Nanobody designs against ubiquitin-related modifier 1 homolog from seed plants

Target sequence: MHLTLEFGGGLELLCQSTKIHSVDVKPKPGEDKLTMRDLLVWVESNLIKERPEMFMKGDSVRPGVLVLINDCDWELCGSLDTELEEKDNVVFISTLHGG

Starting nanobody, numbered sequentially like the target: QVQLVESGGGSVQAGGSLRLSCAASGSTDGIKMMGWYRQAPGKQRELVAAIINYDYPYYADFVKGRFTISRDNAKNTVYLQMNSLKPEDTAVYYCKADTVDYYDPDTFVNYWGQGTQVTVSS

Computed backbone of the complex, before any changes:
């Protein structure tokens, strides 16, 4: 599944200062949909190069990280259970200064 | 608790301008983001612009160059200056504030205003 991932508010520093990532993330074997929960596991393992606690807390984003899916706040779309679609644009922006 | 009051909506012809205001009151010390979303009939509510950490503006791609978000920190008020308006900008515009819970700083609470109608005629 091809996605565009954007990082802002300083989170791009955790990804070698690259703001926008074009990625191909595969669903689990036997599944044709990818959830935000699955994407976060992939992002932590593949894109976050340092200080993962500044992005993740438990199985979700750190409190204060704004998450947009196609300009929609993920809280309006199902949060971790939101199903992603081909060519979705996902944005992560930290609202915490210095964090 | 935070209360958000929007103002400044109305009707304007294409190419015109409007300035929206959103005043926050109540427990405002925990506000980490204020911004504007819009919802046209039959569409999902989408981000227009936000100010994060008092001074970091973010704009959706479709509005860059036409809209400017600003904040008066002393009044806890955020503004959206909308220039070069198009009929496709017609929507209800909502103010949002993301706050840290006073008693649990790991908990964030979102607040929404009631919305203000913007109508752009061709």

All structures described here, and every rise, fall or lack of change in affinity, are computed rather than measured.

1. How do Met33→Leu, Tyr58→His and Pro105→Asp affect the starting nanobody, the first parent? Result: Together they are expected to reduce affinity. The design has no reliable binding pose. In the parent, CDR2 residue Tyr58 rests on the target's Leu68, Val91 and Ile93, while Met33 and Pro105 make little or no contact. Disturbing that hydrophobic packing is a possible cause.

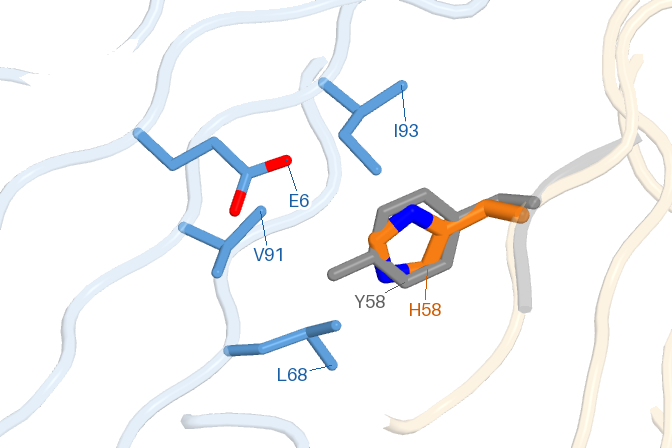
Tyr58→His near target Leu68, Val91 and Ile93, with the old side chain gray, the new one orange and target residues blue. Each close-up shows one of several predicted models, with close polar atoms joined by dashes; a bond that most other predictions lack is treated as absent in the text.

2. What follows from Tyr56→Arg, Tyr58→Lys and Phe108→His? Result: Affinity is expected to fall. No dependable pose emerges. The parent's Tyr56 touches target Gly9, and its CDR3 residue Phe108 covers target Pro63, Gly64 and Leu96. Three aromatic side chains become charged or more polar, probably a poor match for these nonpolar surfaces.

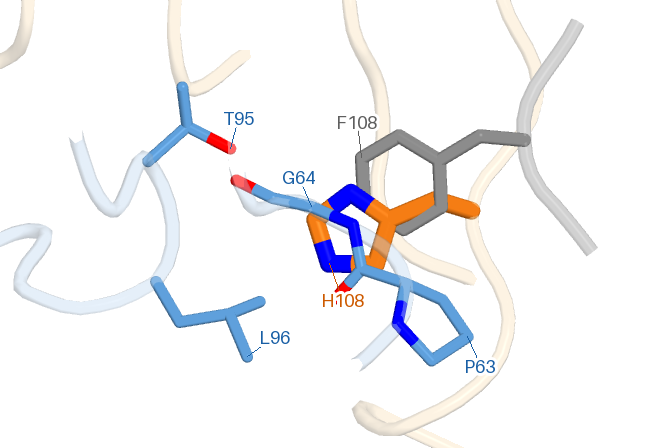
Phe108→His beside target Pro63, Gly64 and Leu96.

3. What does Asp106→Asn do in CDR3? Result: Predicted affinity stays about the same. The neutral amide gives up a salt bridge to target Lys57 and only grazes Lys57 and Pro63, so that bridge appears dispensable here. The parent is retained.

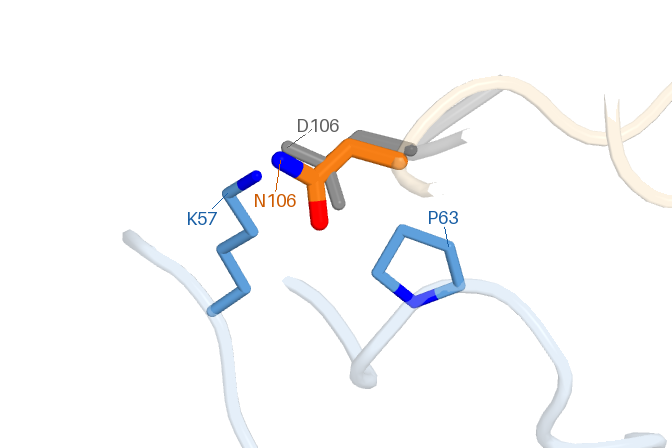
Asp106→Asn near target Lys57 and Pro63.

4. How does CDR2 respond to Ile52→Thr with Tyr58→Glu? Result: The pair is expected to reduce affinity sharply. The binding pose becomes uncertain. The parent's Ile52 lies against target Ile93 and Thr95, beside the patch under Tyr58. Burying a carboxylate on that patch would be costly, though neither substitution is tested alone.

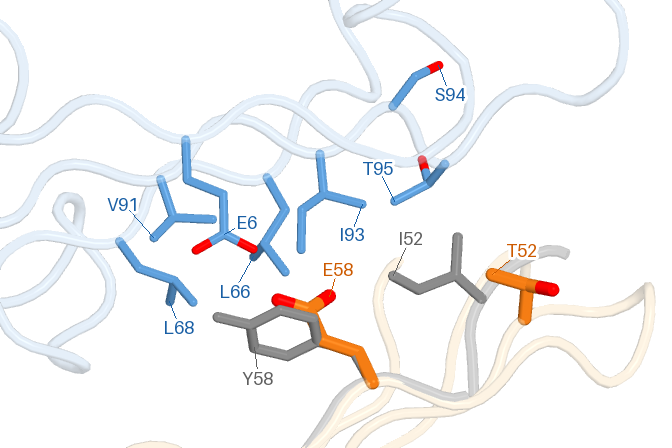
Tyr58→Glu and Ile52→Thr overlaid on the parent's pose, near target Leu68, Val91, Ile93 and Thr95.

5. What is the effect of Asn110→Ser in CDR3? Result: Little change in affinity is expected. Both small polar side chains merely brush target Glu75, suggesting that little is at stake. The parent stays.

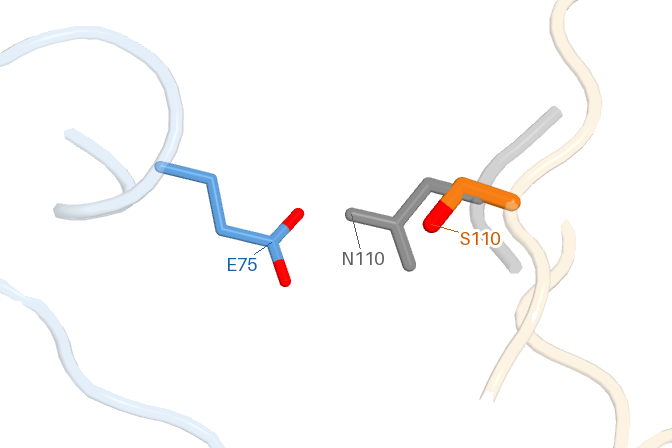
Asn110→Ser next to target Glu75.

6. What happens with Lys32→Asn, Ile52→Asp and Asn53→His? Result: This design is expected to reduce affinity. It cannot be placed reliably on the target. The parent's Lys32 only skims target Thr95, but Asn53 hydrogen-bonds to the Thr95 backbone and touches His97. Losing that bond, or putting a charge where Ile52 meets target Ile93, could contribute.

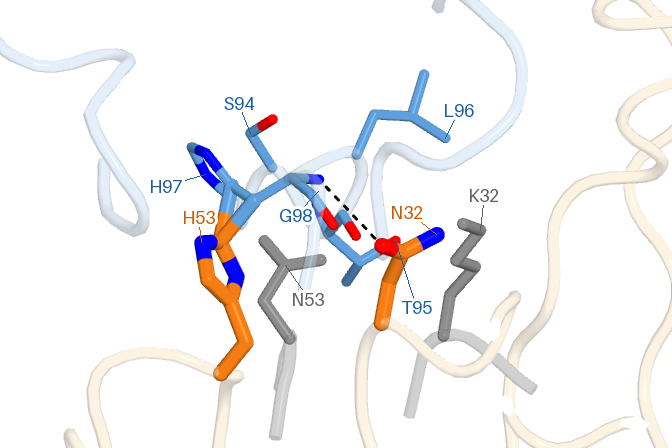
Asn53→His and Lys32→Asn near target Thr95, Leu96 and His97.

7. How do Tyr58→Glu and Asn110→Asp fare together? Result: A large reduction in affinity is expected. No convincing pose is found. As in design 4, an acid replaces the ring covering the target's hydrophobic patch. Asp110 might also be repelled by target Glu75.

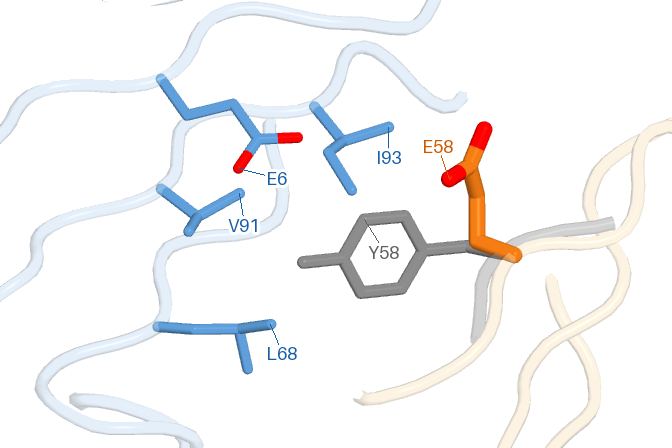
Tyr58→Glu overlaid on the parent's pose, facing target Glu6, Leu68, Val91 and Ile93.

8. What comes of Asn53→Asp with Tyr58→Asp? Result: Predicted affinity drops steeply. The pose is again unresolved. Asp53 lacks the amide donor that probably bonds to the target's Thr95 backbone, and Asp58 is short and charged where tyrosine covers nonpolar residues.

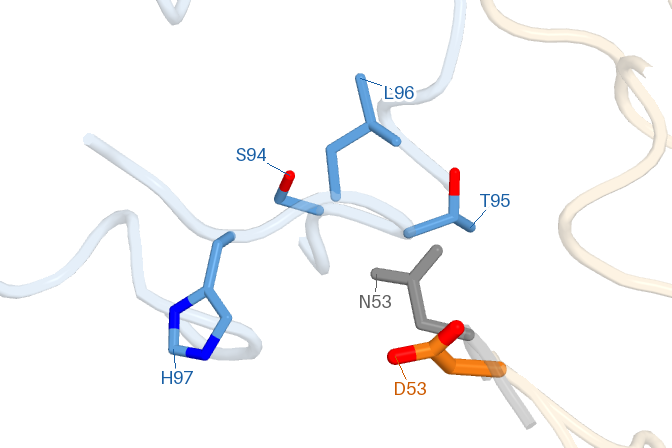
Asn53→Asp near target Ser94, Thr95 and His97.

9. What does Lys96→Thr do at the base of CDR3? Result: The substitution is expected to reduce affinity. The parent's Lys96 forms a salt bridge with target Asp73, and the design has no trustworthy pose. Threonine is short and uncharged, so this lone change suggests that the bridge matters.

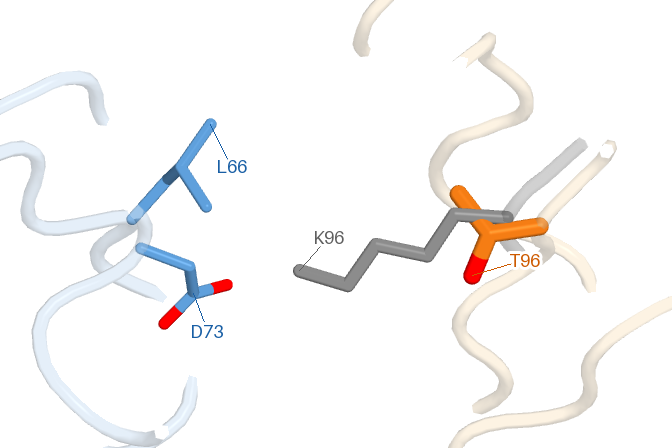
Lys96→Thr near target Leu66 and Asp73.

10. How do Lys32→Asn, Asp98→Asn and Phe108→Val act in combination? Result: They are expected to enhance affinity. In CDR1, Asn32 now meets target His97, while CDR3's Asn98 hydrogen-bonds to target Thr95, where aspartate made no lasting contact. The smaller Val108 still rests on target Pro63, and binder Val100 picks up target Leu96. Although Asn53 loses its backbone bond, the target's tail may be better accommodated overall. No single substitution can be credited, and all three pass into the new parent.

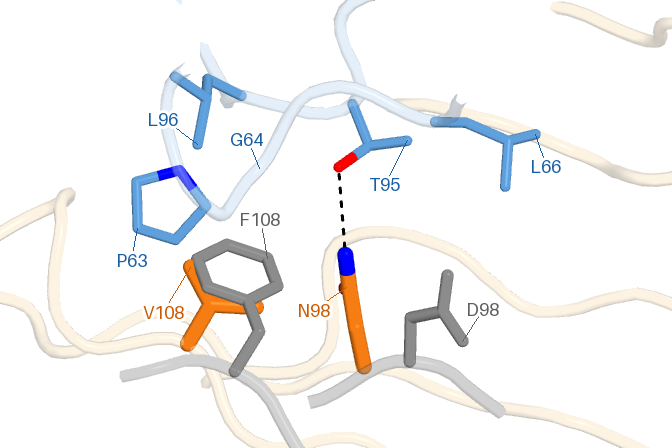
Phe108→Val and Asp98→Asn near target Pro63, Gly64, Thr95 and Leu96.

11. What is the outcome of Tyr58→His with Tyr102→Glu? Result: Affinity is expected to rise. His58 keeps the contact that tyrosine has with target Ile93, and CDR3 position 102 makes no steady contact either way. Binder Glu46 moves away from target Asp71, perhaps easing repulsion. Design 1 also contains His58, so its effect may depend on the accompanying residues. This design becomes the parent.

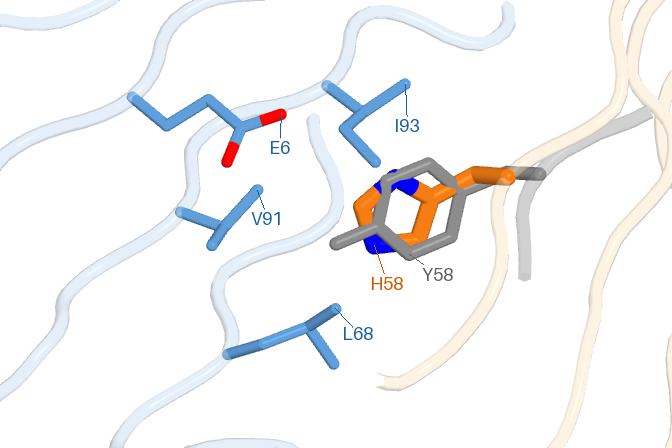
Tyr58→His facing target Leu68, Val91 and Ile93.

12. What do Ile52→Glu and His58→Asn do? Result: They are expected to reduce affinity greatly. No stable pose is predicted. Both original residues lean on target Ile93, and an acid and a small amide probably cover its hydrocarbon side chain poorly.

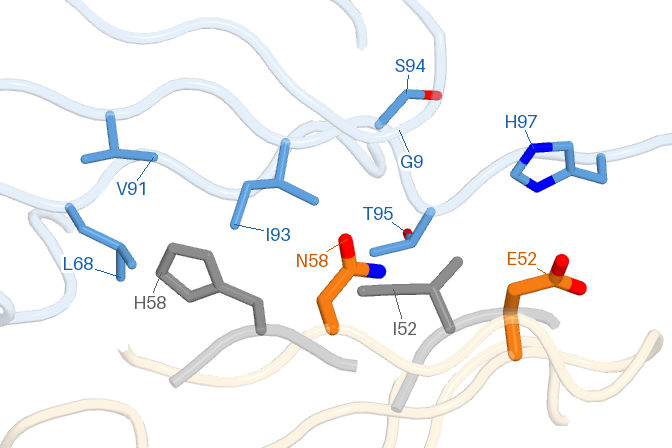
Ile52→Glu and His58→Asn near target Val91, Ile93 and Thr95.

13. How does CDR3 take Lys96→Arg with Asp106→Trp? Result: Expected affinity is much lower. Arg96 preserves the bridge to target Asp73. Trp106 lies against target Lys57, Arg62 and Pro63, but forfeits aspartate's bridges to the two basic residues. Since Asn106 is tolerated in design 3, bulk or the newer Arg62 bridge may matter, and Arg96 could share the cost.

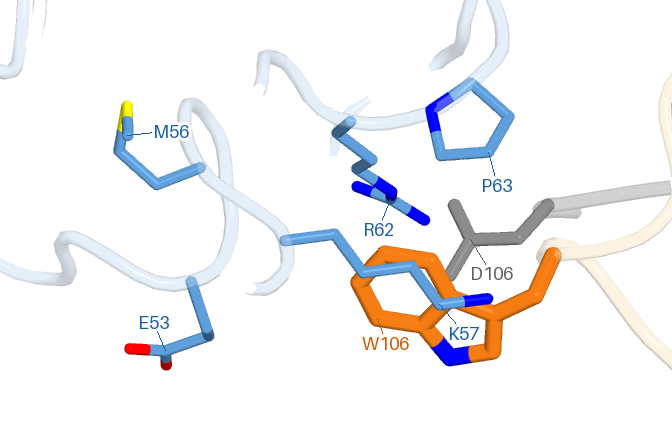
Asp106→Trp beside target Lys57, Arg62 and Pro63.

14. What follows from Lys96→Glu and Pro105→Lys? Result: The design is expected to reduce affinity substantially. Its pose is uncertain. Glu96 would replace attraction to target Asp73 with repulsion, consistent with design 9. Lys105 also brings a positive charge near target Arg62, which proline only grazes.

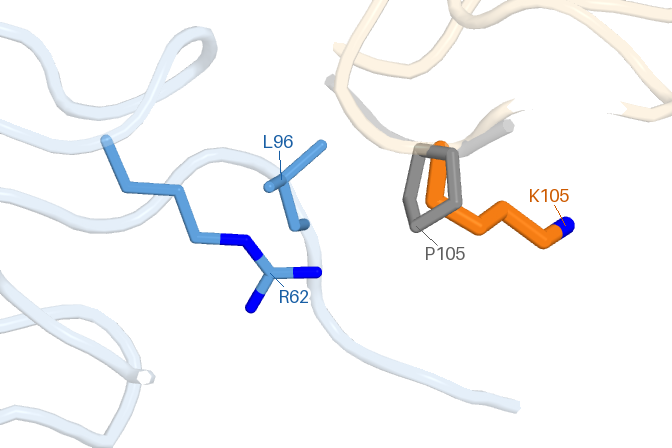
Pro105→Lys near target Arg62 and Leu96.

15. What is the effect of Asn53→Met, Asn98→Asp and Val108→Ala? Result: A major loss of affinity is expected. No clear pose remains. In the parent, Asn53 touches target Gly98, Asn98 bonds to target Thr95, and Val108 covers target Pro63 and Gly64. Restoring aspartate may break that bond, and alanine offers less packing surface, but the effects cannot be separated.

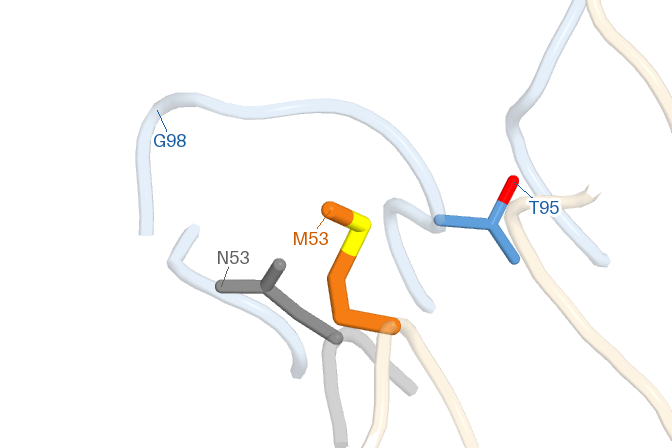
Asn53→Met near target Thr95 and Gly98.

16. What does Pro57→Leu do in CDR2? Result: This substitution is expected to enhance affinity. Neither residue makes steady contact with the target, but binder Tyr56 now reaches target Ile93, and Asn110 hydrogen-bonds to target Glu75. Removing proline's backbone constraint may let the loop settle differently. Leu57 is carried into the new parent.

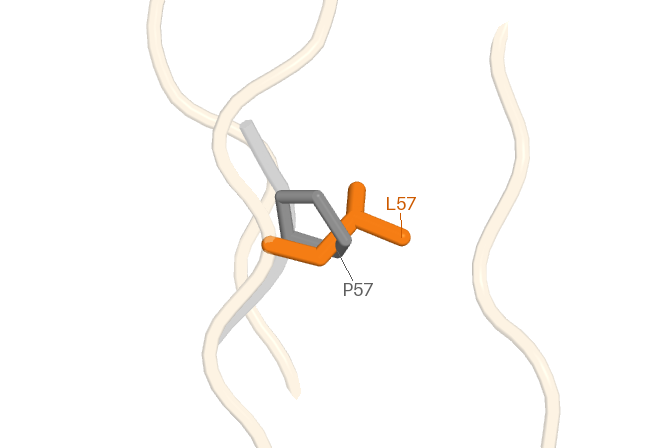
Pro57→Leu, with no target residue close enough to draw.

17. How do Thr28→Ile and Gly30→Asn affect binding? Result: Affinity is predicted to be essentially unchanged. These CDR1 positions make no sustained target contact before or after, which probably explains the tolerance. The parent is kept.

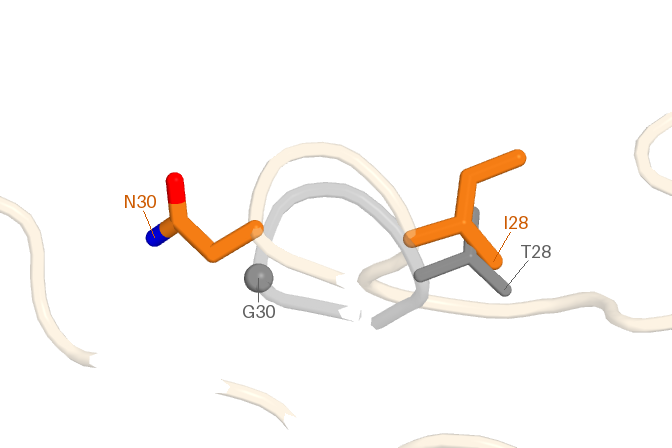
Thr28→Ile and Gly30→Asn, with no target residue close enough to draw.

18. What happens with Ile52→Thr and Asn53→Thr? Result: Expected affinity holds roughly level. Thr52 gives up packing on target Ile93 and only brushes Ser94 and Thr95, while Thr53 loses the hydrogen bond to target His97. Binder Tyr54 may compensate by bonding to the backbones of target Gly9 and Ser94 and resting on His97. The parent is unchanged.

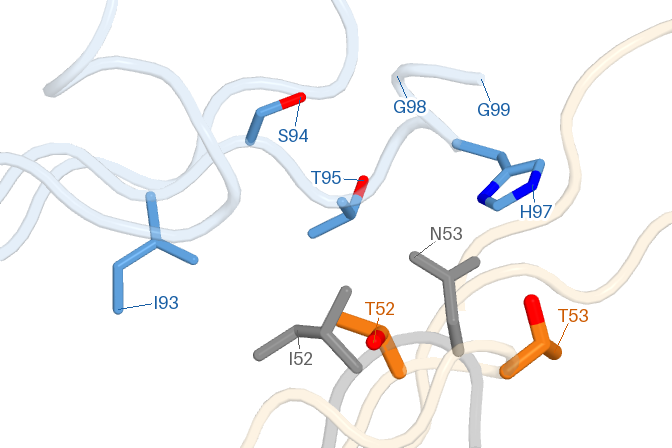
Ile52→Thr and Asn53→Thr near target Ile93, Ser94, Thr95 and His97.

Design 16 is the best overall, carrying Lys32→Asn, Pro57→Leu, Tyr58→His, Asp98→Asn, Tyr102→Glu and Phe108→Val. It is expected to bind far more strongly than the starting nanobody, with moderate confidence in the modelled interface.

Final sequence: QVQLVESGGGSVQAGGSLRLSCAASGSTDGINMMGWYRQAPGKQRELVAAIINYDYLHYADFVKGRFTISRDNAKNTVYLQMNSLKPEDTAVYYCKANTVDEYDPDTVVNYWGQGTQVTVSS

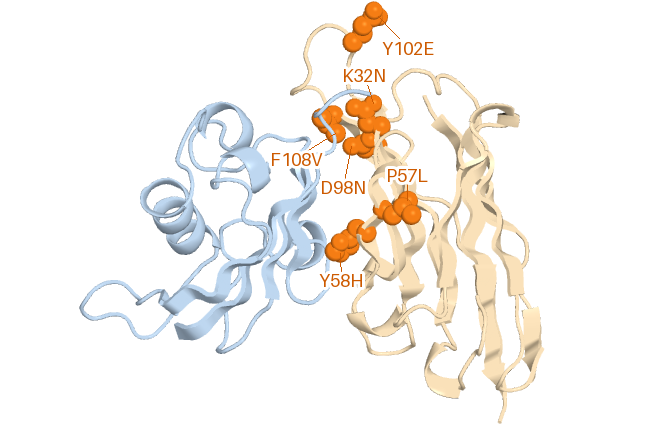
The final complex, with the target pale blue, the binder pale orange and side chains that differ from the start as orange spheres.

The predictions favor a binder that covers the target's Leu68, Val91 and Ile93 with uncharged side chains: framework Leu47, isoleucine at 52, tyrosine at 56 and a ring at 58. Threonine can serve at 52 alongside Thr53, and leucine is preferred to proline at 57. Target Asp73 calls for a positive partner, binder Lys96, supported by a hydrogen bond from Tyr37, while Leu47 pairs backbone to backbone with target Asp71.

Along the target's tail, neutral amides at binder positions 32, 53 and 98 bond to Thr95 and His97. Binder Val100 and Val108 supply compact nonpolar cover for target Leu96 and Pro63, and Asp106 complements target Lys57 and Arg62.

The predictions disfavor shortening and neutralizing binder Lys96. They also disfavor designs with an acid at 96, a charge at 52 or 58, or Trp106 paired with Arg96, though these warnings rest on combined substitutions.